# Side-chain changes in a minibinder against a TlpA disulfide reductase family protein

Target, a TlpA disulfide reductase family protein from Mycobacteriales (possibly a single domain of it): MPTLSGVMARCLGSSQPVDVGAAVAGAPTLLNLWASWCAPCREEMPVLDAYTDTPGAVRVIGVDVRDRPSSAAALVRDLNIGYPSFTDADAVAGALRAPQLLPLSYLVDTDGSVRRLPMQVLRDVDEVTETVAAALGERQRP

Starting design, an 82-residue minibinder: NDEEVREQLKFMIKEFKYSFEKYKEKRKKLKSKEKKEKLRKFYLLSFEIQLEIVLELREEYPSVDFSEAIELLKKYIKILEN

Backbone model:
């Protein structure tokens, strides 16, 4: 049923693991899978950060996978990223059955449904807005 | 399934090429030898990890042709090692 309930991960800067399903509950959430060694991810993350400042933006949470937590923390600091990330979070990617491609984004809706966004690198805020809106619109189809 | 992997691979090849072009653009803007070296080492590590991933996928999907991706990554790695 819910793919993220019971999946444990830690946020960057915290020693306490949290239930990822509980953390993403209550609001539509864009989960962005990334790694510090992923060059396209480095291009995308500032775009996602700028998106979070737009009116109507859904919550954004990063999912750092196949990476070292210290390298992930350094990148977030170097890019001055304001949205939170799970670190060392391969369990989240496993629960999503994510392909080994990075970057990847998933939209988790308020009902817990999970949808993978199209394979793309999000290169500006309008692309993020359009992609999120399209994904939310799909759940309302006849 | 194999067809989904083939589509992912096409996307990956495009992004490898784009990343190498971005490396070249960023390198031109740097003046410090130390900063150029840091950039080179980052992209080298990035492509080496991508090659590891592609090789893992090849073992998992033996009917899919990964040769273009492998050759491209090896080319970029060789350039970056020099």
């Amino acid at each position: 049923m819910p793919t993220l309930s019971g999946v444990m991960a830690r946020c960057l800067g915290s020693s306490q693991p949290v239930d990822v399903g509980a953390a993403v509950a209550g609001a539509p959430t864009l989960l962005n899978l990334w790694a510090s060694w992923c060059a396209p991810c480095r291009e995308e993350m500032p775009v996602l950060d700028a998106y979070t400042d737009t009116p109507g933006a859904v919550r954004v949470i990063g999912v750092d996978v196949r990476d070292r937590p210290s390298s992930a923390a350094a990148l977030v600091r170097d890019l001055n990223i304001g949205y939170p990330s799970f670190t060392d979070a391969d369990a989240v990617a496993g629960a999503l059955r994510a392909p080994q491609l990075l970057p990847l984004s998933y939209l988790v809706d308020t009902d817990g449904s999970v949808r993978r966004l199209p394979m793309q690198v999000l290169r500006d805020v309008d692309e993020v807005t359009e992609t999120v809106a399209a994904a939310l619109g799909e759940r309302q189809r006849p | 399934n194999d067809e989904e992997v083939r589509e992912q691979l096409k996307f990956m090849i495009k992004e490898f090429k784009y990343s190498f072009e971005k490396y070249k653009e960023k390198r031109k803007k740097l003046k410090s030898k130390e900063k150029k070296e840091k950039l080179r080492k980052f992209y080298l590590l990035s492509f080496e990890i991508q090659l590891e991933i592609v090789l893992e996928l090849r073992e998992e999907y033996p009917s899919v042709d990964f040769s273009e991706a492998i050759e491209l990554l090896k080319k970029y790695i060789k350039i970056l090692e020099n």

Every structure and binding outcome described here was predicted from models of the complex, and none was measured.

## The site

The binder lay across a surface made mostly of target loops. On one side were the target's W37 and the helical residues A39, P40, R42 and E43, with R66 nearby. On the other were the loop from P99 to L102 and the stretch from M119 to R123, which mixed greasy and polar side chains.

The binder's first helix covered the latter side. Its Q8, F11 and M12 rested against the target's P99, L101, M119 and Q120, while its E15 and Y18 met the target's R123. The binder's second helix gathered F42, S46, I49, Q50 and I53 around the target's W37. Salt bridges also joined binder K26 to target E43 and binder E56 to target R66. Each mutant was made from the baseline, the best design up to that point, and compared with it.

## K26→P

Predicted effect on affinity, K26→P: essentially none. The lysine, in the binder's first helix, had formed a salt bridge with the target's E43. Proline made no lasting contact with the target, and elsewhere the binder's M12 picked up the target's M119.

Proline removes the charge and tends to disturb a helix, so the tolerance suggested that this salt bridge contributed little, as is common for ion pairs exposed to water. The baseline kept K26.

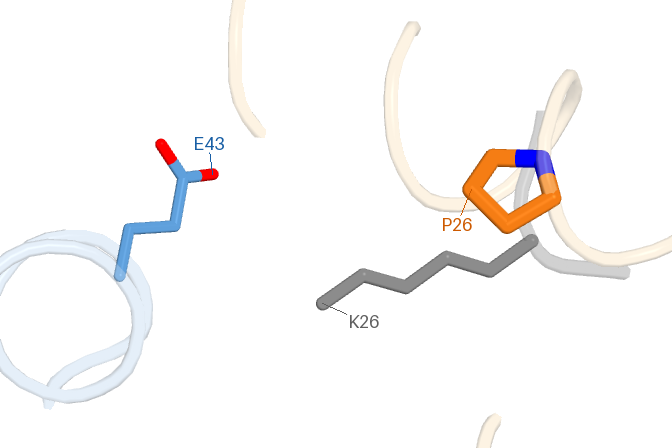
K26→P near the target's E43, with the old side chain in gray, the new one in orange and target residues in blue. These views use one predicted model apiece and draw its polar contacts as dashes; a bond that most other predictions lack is treated as absent in the text.

## I53→M

For the I53→M mutant, binding to the target was predicted to be weaker. Isoleucine, in the second helix, had nestled against the target's W37, R66 and Q100. Methionine kept W37 and Q100 but exchanged R66 for L101.

Both side chains are hydrophobic, but isoleucine is branched and compact, whereas methionine is long and flexible. The stiffer shape may have fitted better beside the tryptophan. I53 stayed.

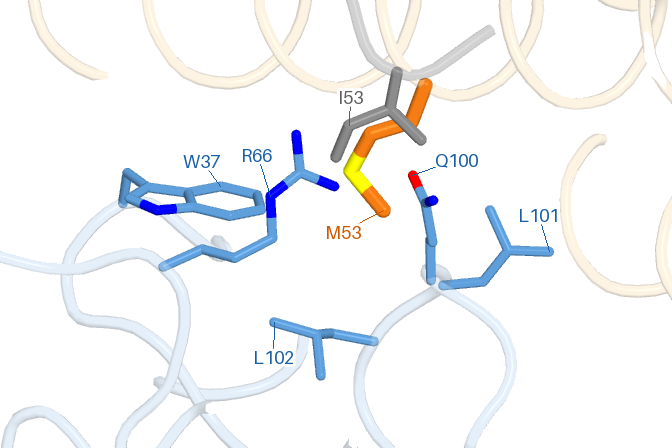
I53→M among the target's W37, R66, Q100, L101 and L102.

## E56→R

A change was made in the binder's second helix, E56→R, and the predicted outcome for binding was a decline. Glutamate had paired with the target's R66. Arginine only grazed the target's Q100, and the binder's I53 lost its own contact with R66.

The change put a positive charge where an attractive negative one had faced R66, which plausibly explained the decline. It was not kept.

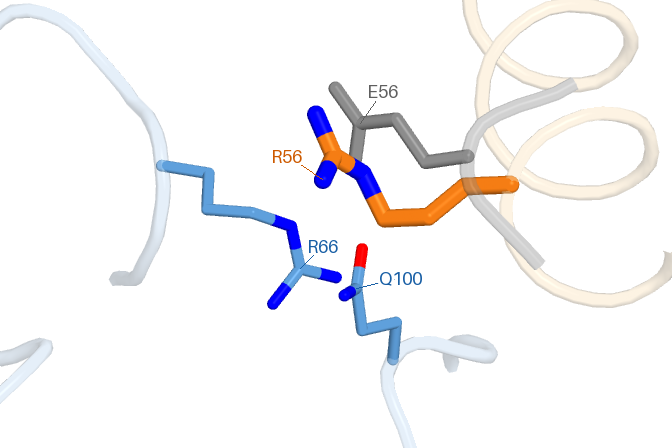
E56→R with the target's R66 and Q100.

## Y43→M

The expected effect of Y43→M on affinity was negligible. Tyrosine, in the binder's second helix, had leaned on the target's A39, and methionine did the same. The salt bridge from binder K26 to target E43 disappeared, again at no evident cost.

Covering a small alanine apparently required neither an aromatic ring nor a hydroxyl group. With nothing gained, the baseline retained Y43.

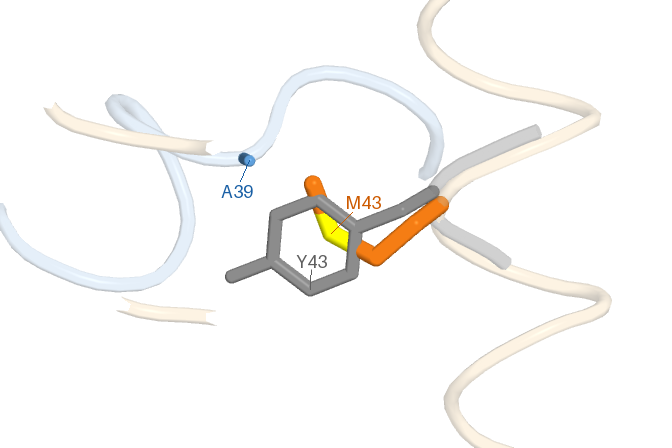
Y43→M beside the target's A39.

## Y18→H

The Y18→H mutant was predicted to bind the target better. Tyrosine, in the first helix, had lain against the target's R123 and hydrogen-bonded to it. Histidine preserved both interactions and added a hydrogen bond to the target's E43, while the binder's K26 lost its salt bridge to that glutamate.

Histidine's small ring can both donate and accept hydrogen bonds, which may have suited a spot between an acidic and a basic residue. H18 entered the baseline.

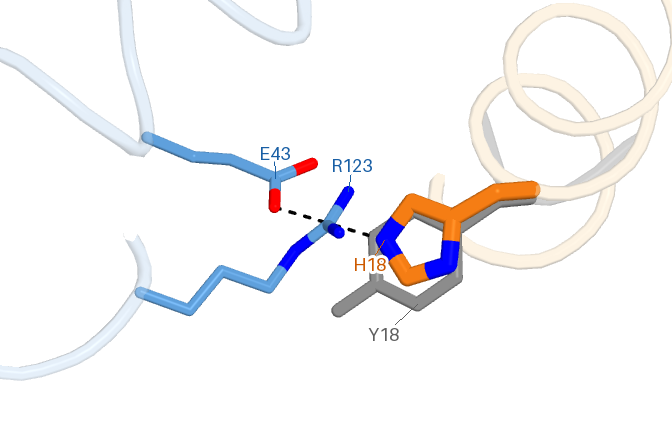
Y18→H with the target's E43 and R123.

## F42→H

With the change F42→H, predicted binding fell sharply. Phenylalanine, in the second helix, had been seated against the target's W37, A39 and R42. The mutant could not be placed on the target with any confidence, so its contacts were unknown.

The likely cause was the loss of a large nonpolar ring over a largely hydrophobic patch. Histidine is also aromatic, but its nitrogens are costly to bury without hydrogen-bond partners. F42 was retained.

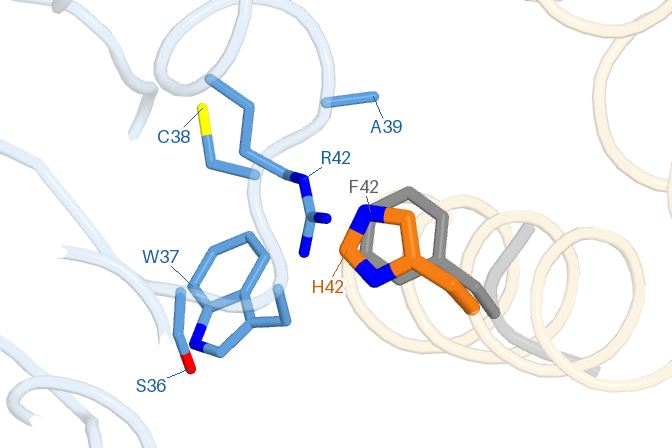
F42→H near the target's S36, W37, C38, A39 and R42.

## M12→K

Predicted effect on affinity, M12→K: beneficial. Methionine, in the first helix, had touched the target's L101. Lysine lay along both L101 and M119 and formed a hydrogen bond to the backbone of the target's L102. Its hydrocarbon stem could evidently serve as a greasy contact while its amine reached a polar partner.

Nearby contacts shifted too. The binder's E15 moved against the target's P40, leaving V121 and its salt bridge with R123, and the binder's H18 lost its hydrogen bond to the target's E43. The gain came despite these losses, and K12 joined H18 in the baseline.

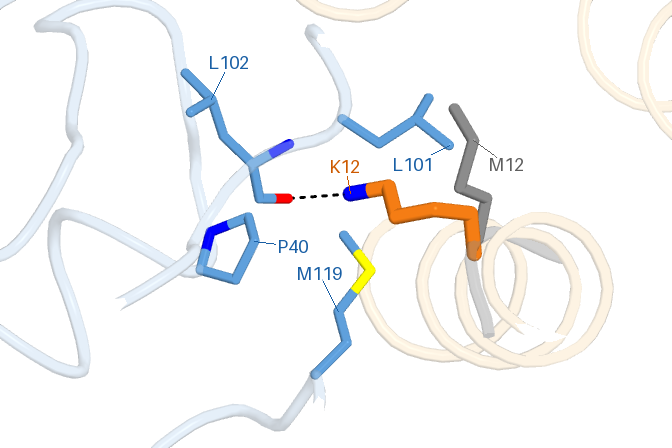
M12→K with the target's P40, L101, L102 and M119.

## E15→Q

For the E15→Q mutant, the modelled interface bound far worse. Glutamate, in the first helix, had rested against the target's P40, and so did glutamine, so the contacts did not explain the drop.

The two side chains are nearly the same size and differ chiefly in charge. The negative charge may have mattered through longer-range attraction to the target's R123 or the binder's own K12, even though this baseline showed no salt bridge from E15 to the target. E15 stayed.

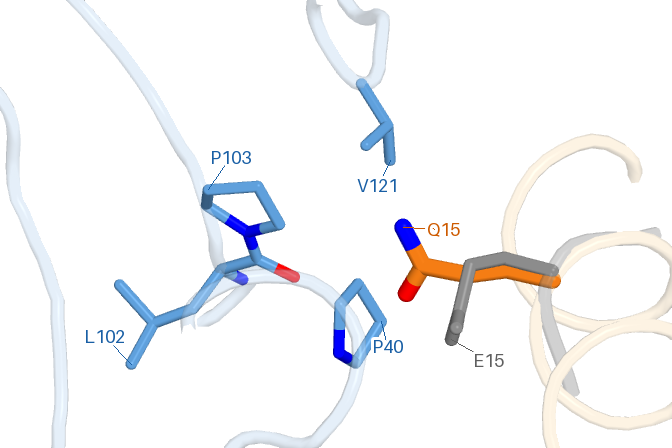
E15→Q near the target's P40, L102, P103 and V121.

## K22→Y

The binder's first helix received the change K22→Y, and the predicted outcome was a steep decline in binding. Lysine had only brushed the target's E43, and tyrosine did no more. The binder's E15 left the target's P40 and regained both V121 and the salt bridge with R123.

Nothing in these contacts accounted for so large a loss. A positive charge near the target's E43 may have helped, or the bulky ring may have been hard to accommodate. The baseline kept K22.

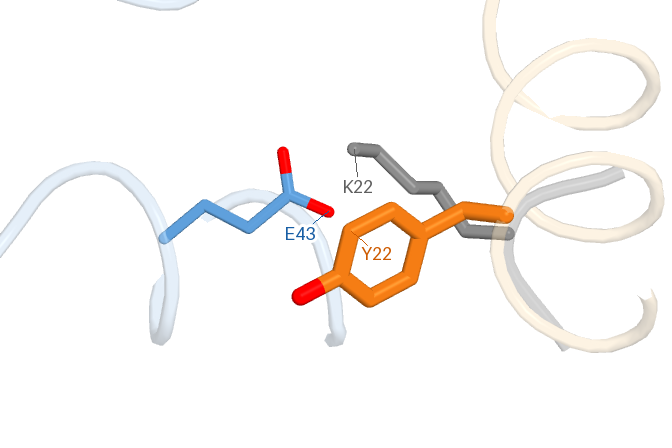
K22→Y beside the target's E43.

## E56→D

The computed effect of E56→D on affinity was detrimental. Aspartate lost the salt bridge that glutamate had made with the target's R66 and made only glancing contact with Q100. A further salt bridge to R66, from the binder's E52, also went, while the binder's E15 gained the target's V121.

Aspartate keeps the charge but is a methylene shorter and less favorable in a helix. Charge alone therefore seemed insufficient, and reach probably mattered too. The change was dropped.

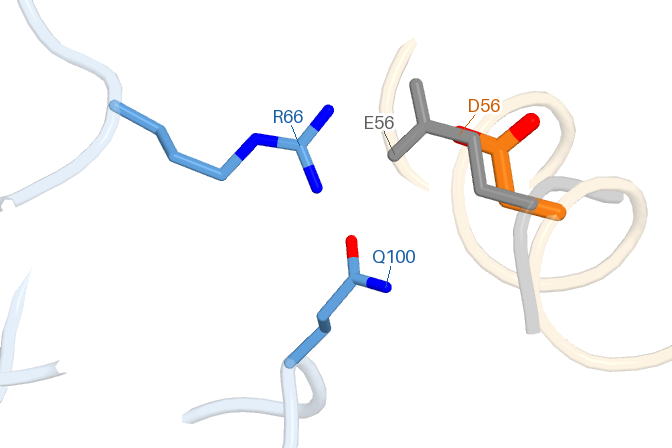
E56→D with the target's R66 and Q100.

## K12→E

The K12→E mutant was expected to bind less well. Glutamate still touched the target's L101 but lost lysine's contact with M119 and its hydrogen bond to the L102 backbone. Elsewhere, the binder's E15 shifted from the target's P40 to V121, and the binder's I53 reached L101.

Like methionine, a charged glutamate cannot donate a hydrogen bond to a backbone carbonyl. Lysine's advantage over both was consistent with a preference for a long side chain ending in a donor. K12 remained.

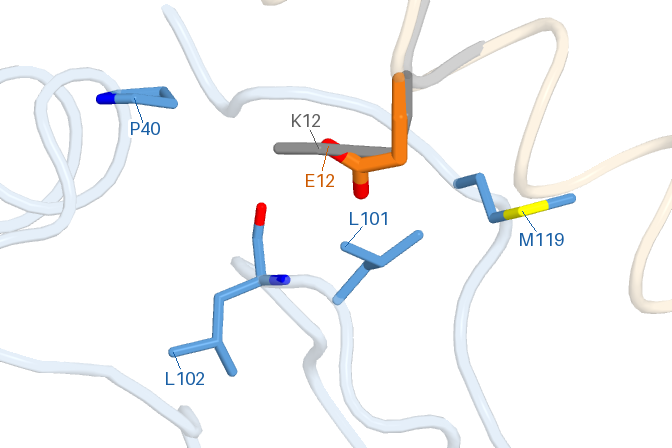
K12→E with the target's P40, L101, L102 and M119.

## E56→W

The change E56→W brought a large decline in predicted binding. Glutamate's salt bridge with the target's R66 was no longer possible, and modelling gave no reliable arrangement of the complex from which to read new contacts.

Tryptophan can stack against arginine, but there was no sign of such a rescue. Its bulk may have compounded the loss of charge. E56 was kept.

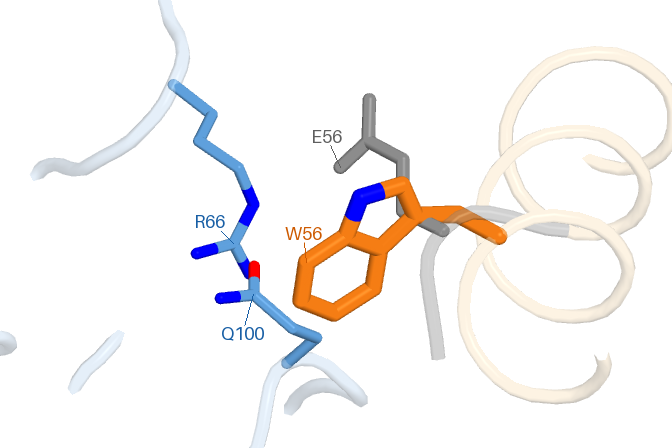
E56→W near the target's R66 and Q100.

## E56→K

Predicted effect on affinity, E56→K: detrimental. Lysine found no stable partner on the target, and R66 lost its salt bridges with the binder's positions 52 and 56, as well as its contact with the binder's I53. In the first helix, E15 traded the target's P40 for V121 and a salt bridge with R123, and H18 gained a hydrogen bond to R123, but these did not compensate.

Every replacement at position 56 had broken or precluded the pairing with R66, pointing to a need for both glutamate's charge and its length. The baseline was unchanged.

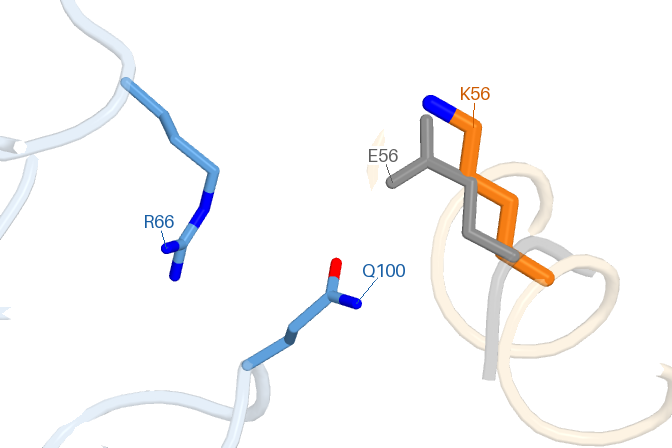
E56→K with the target's R66 and Q100.

## F11→H

For the F11→H mutant, the interface was modelled as weaker. Phenylalanine, in the first helix, had covered the target's M119 and Q120, whereas histidine reached only M119. The binder's E15 gained contact with the target's V121.

A smaller, more polar ring was probably a poorer partner for methionine and left some of this surface uncovered. F11 stayed.

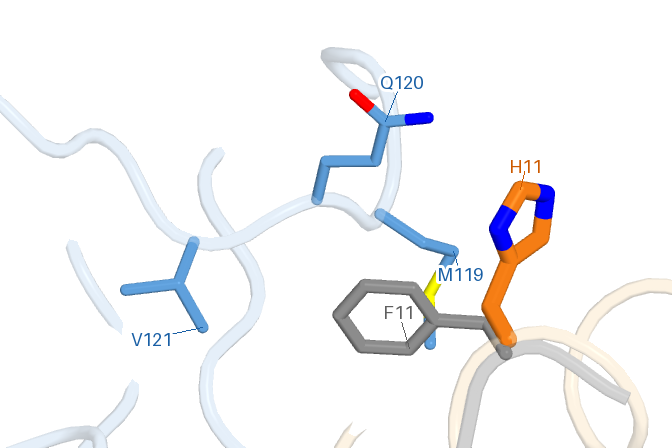
F11→H near the target's M119, Q120 and V121.

## I53→M, revisited

The change I53→M was made again, now alongside K12 and H18, and the predicted outcome for binding was a decline. This time methionine touched the same target residues as isoleucine: W37, R66 and Q100.

The loss of R66 seen earlier therefore could not explain both results. A difference in fit or flexibility remained the more plausible reading, although the contacts did not show it. I53 was retained.

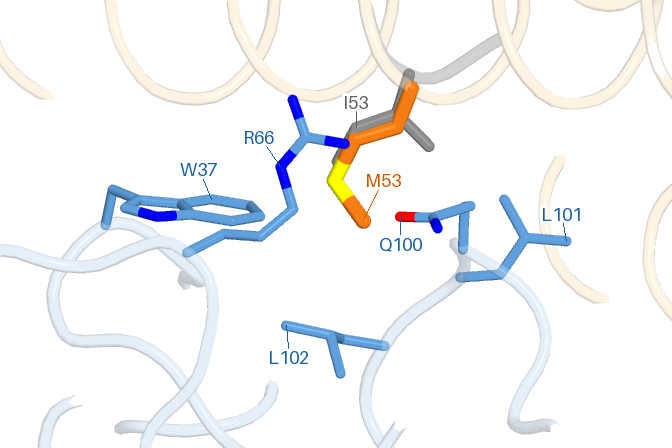
I53→M in the later baseline, among the target's W37, R66, Q100, L101 and L102.

## F66→H

The predicted effect of F66→H on affinity was strongly beneficial. This binder position lay in the third helix, and neither phenylalanine nor histidine made sustained contact with the target.

The differences appeared in the binder's first helix. F11 gained the target's L101, K12 moved its hydrogen bond from the backbone of L102 to that of Q100, E15 went from P40 to V121, and Q8 left P99. The change may have altered how the binder's helices sat together, but the contacts did not establish a cause. H66 was carried forward.

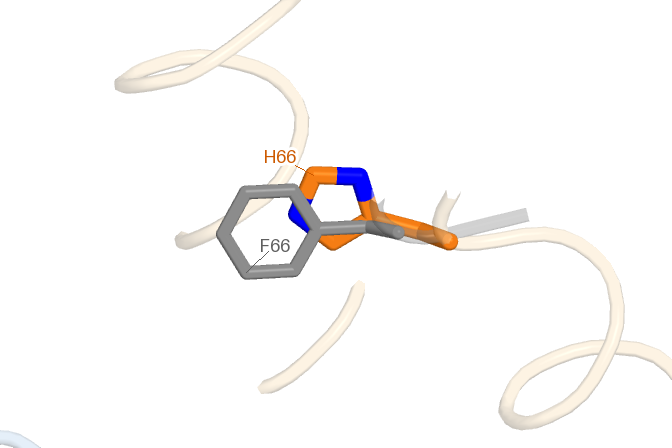
F66→H, with no target residue close enough to be drawn.

## The final design

The best design overall combined M12→K, Y18→H and F66→H. It was predicted to bind far better than the starting design, and its interface was modelled with confidence.

Final sequence: NDEEVREQLKFKIKEFKHSFEKYKEKRKKLKSKEKKEKLRKFYLLSFEIQLEIVLELREEYPSVDHSEAIELLKKYIKILEN

In this model the binder's E15 had its salt bridge with the target's R123, and H18 hydrogen-bonded to both E43 and R123. The binder's E4 paired with the target's R116, and its E52 and E56 both paired with R66.

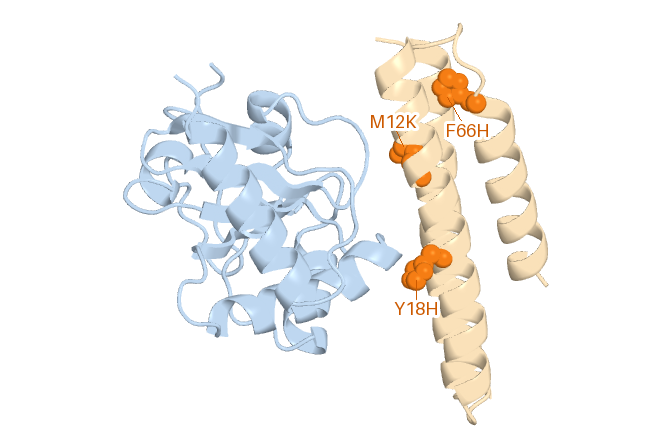
The whole final complex, with the target in pale blue, the binder in pale orange and the side chains that differ from the start as orange spheres.

## What this target wants from a binder

The predictions favored hydrophobic side chains of the right shape at binder positions 11, 42 and 53: phenylalanine against the target's L101, M119 and Q120, phenylalanine over W37, A39 and R42, and isoleucine beside W37. The binder's S46, I49 and Q50 completed the contact with W37 but were never varied.

Among polar positions, the models favored glutamate at 56 facing the target's R66, glutamate at 15 near R123, lysine at 12 reaching the backbone of the Q100–L102 loop, histidine at 18 between E43 and R123, and lysine at 22 near E43. Positions 26 and 43 tolerated the changes tried. Histidine was strongly preferred to phenylalanine at binder position 66, so residues away from the interface also deserve attention.

The predictions argued against histidine at 11 or 42, methionine at 53, glutamate at 12, glutamine at 15 and tyrosine at 22, and against shortening, enlarging or reversing the charge of the glutamate at 56.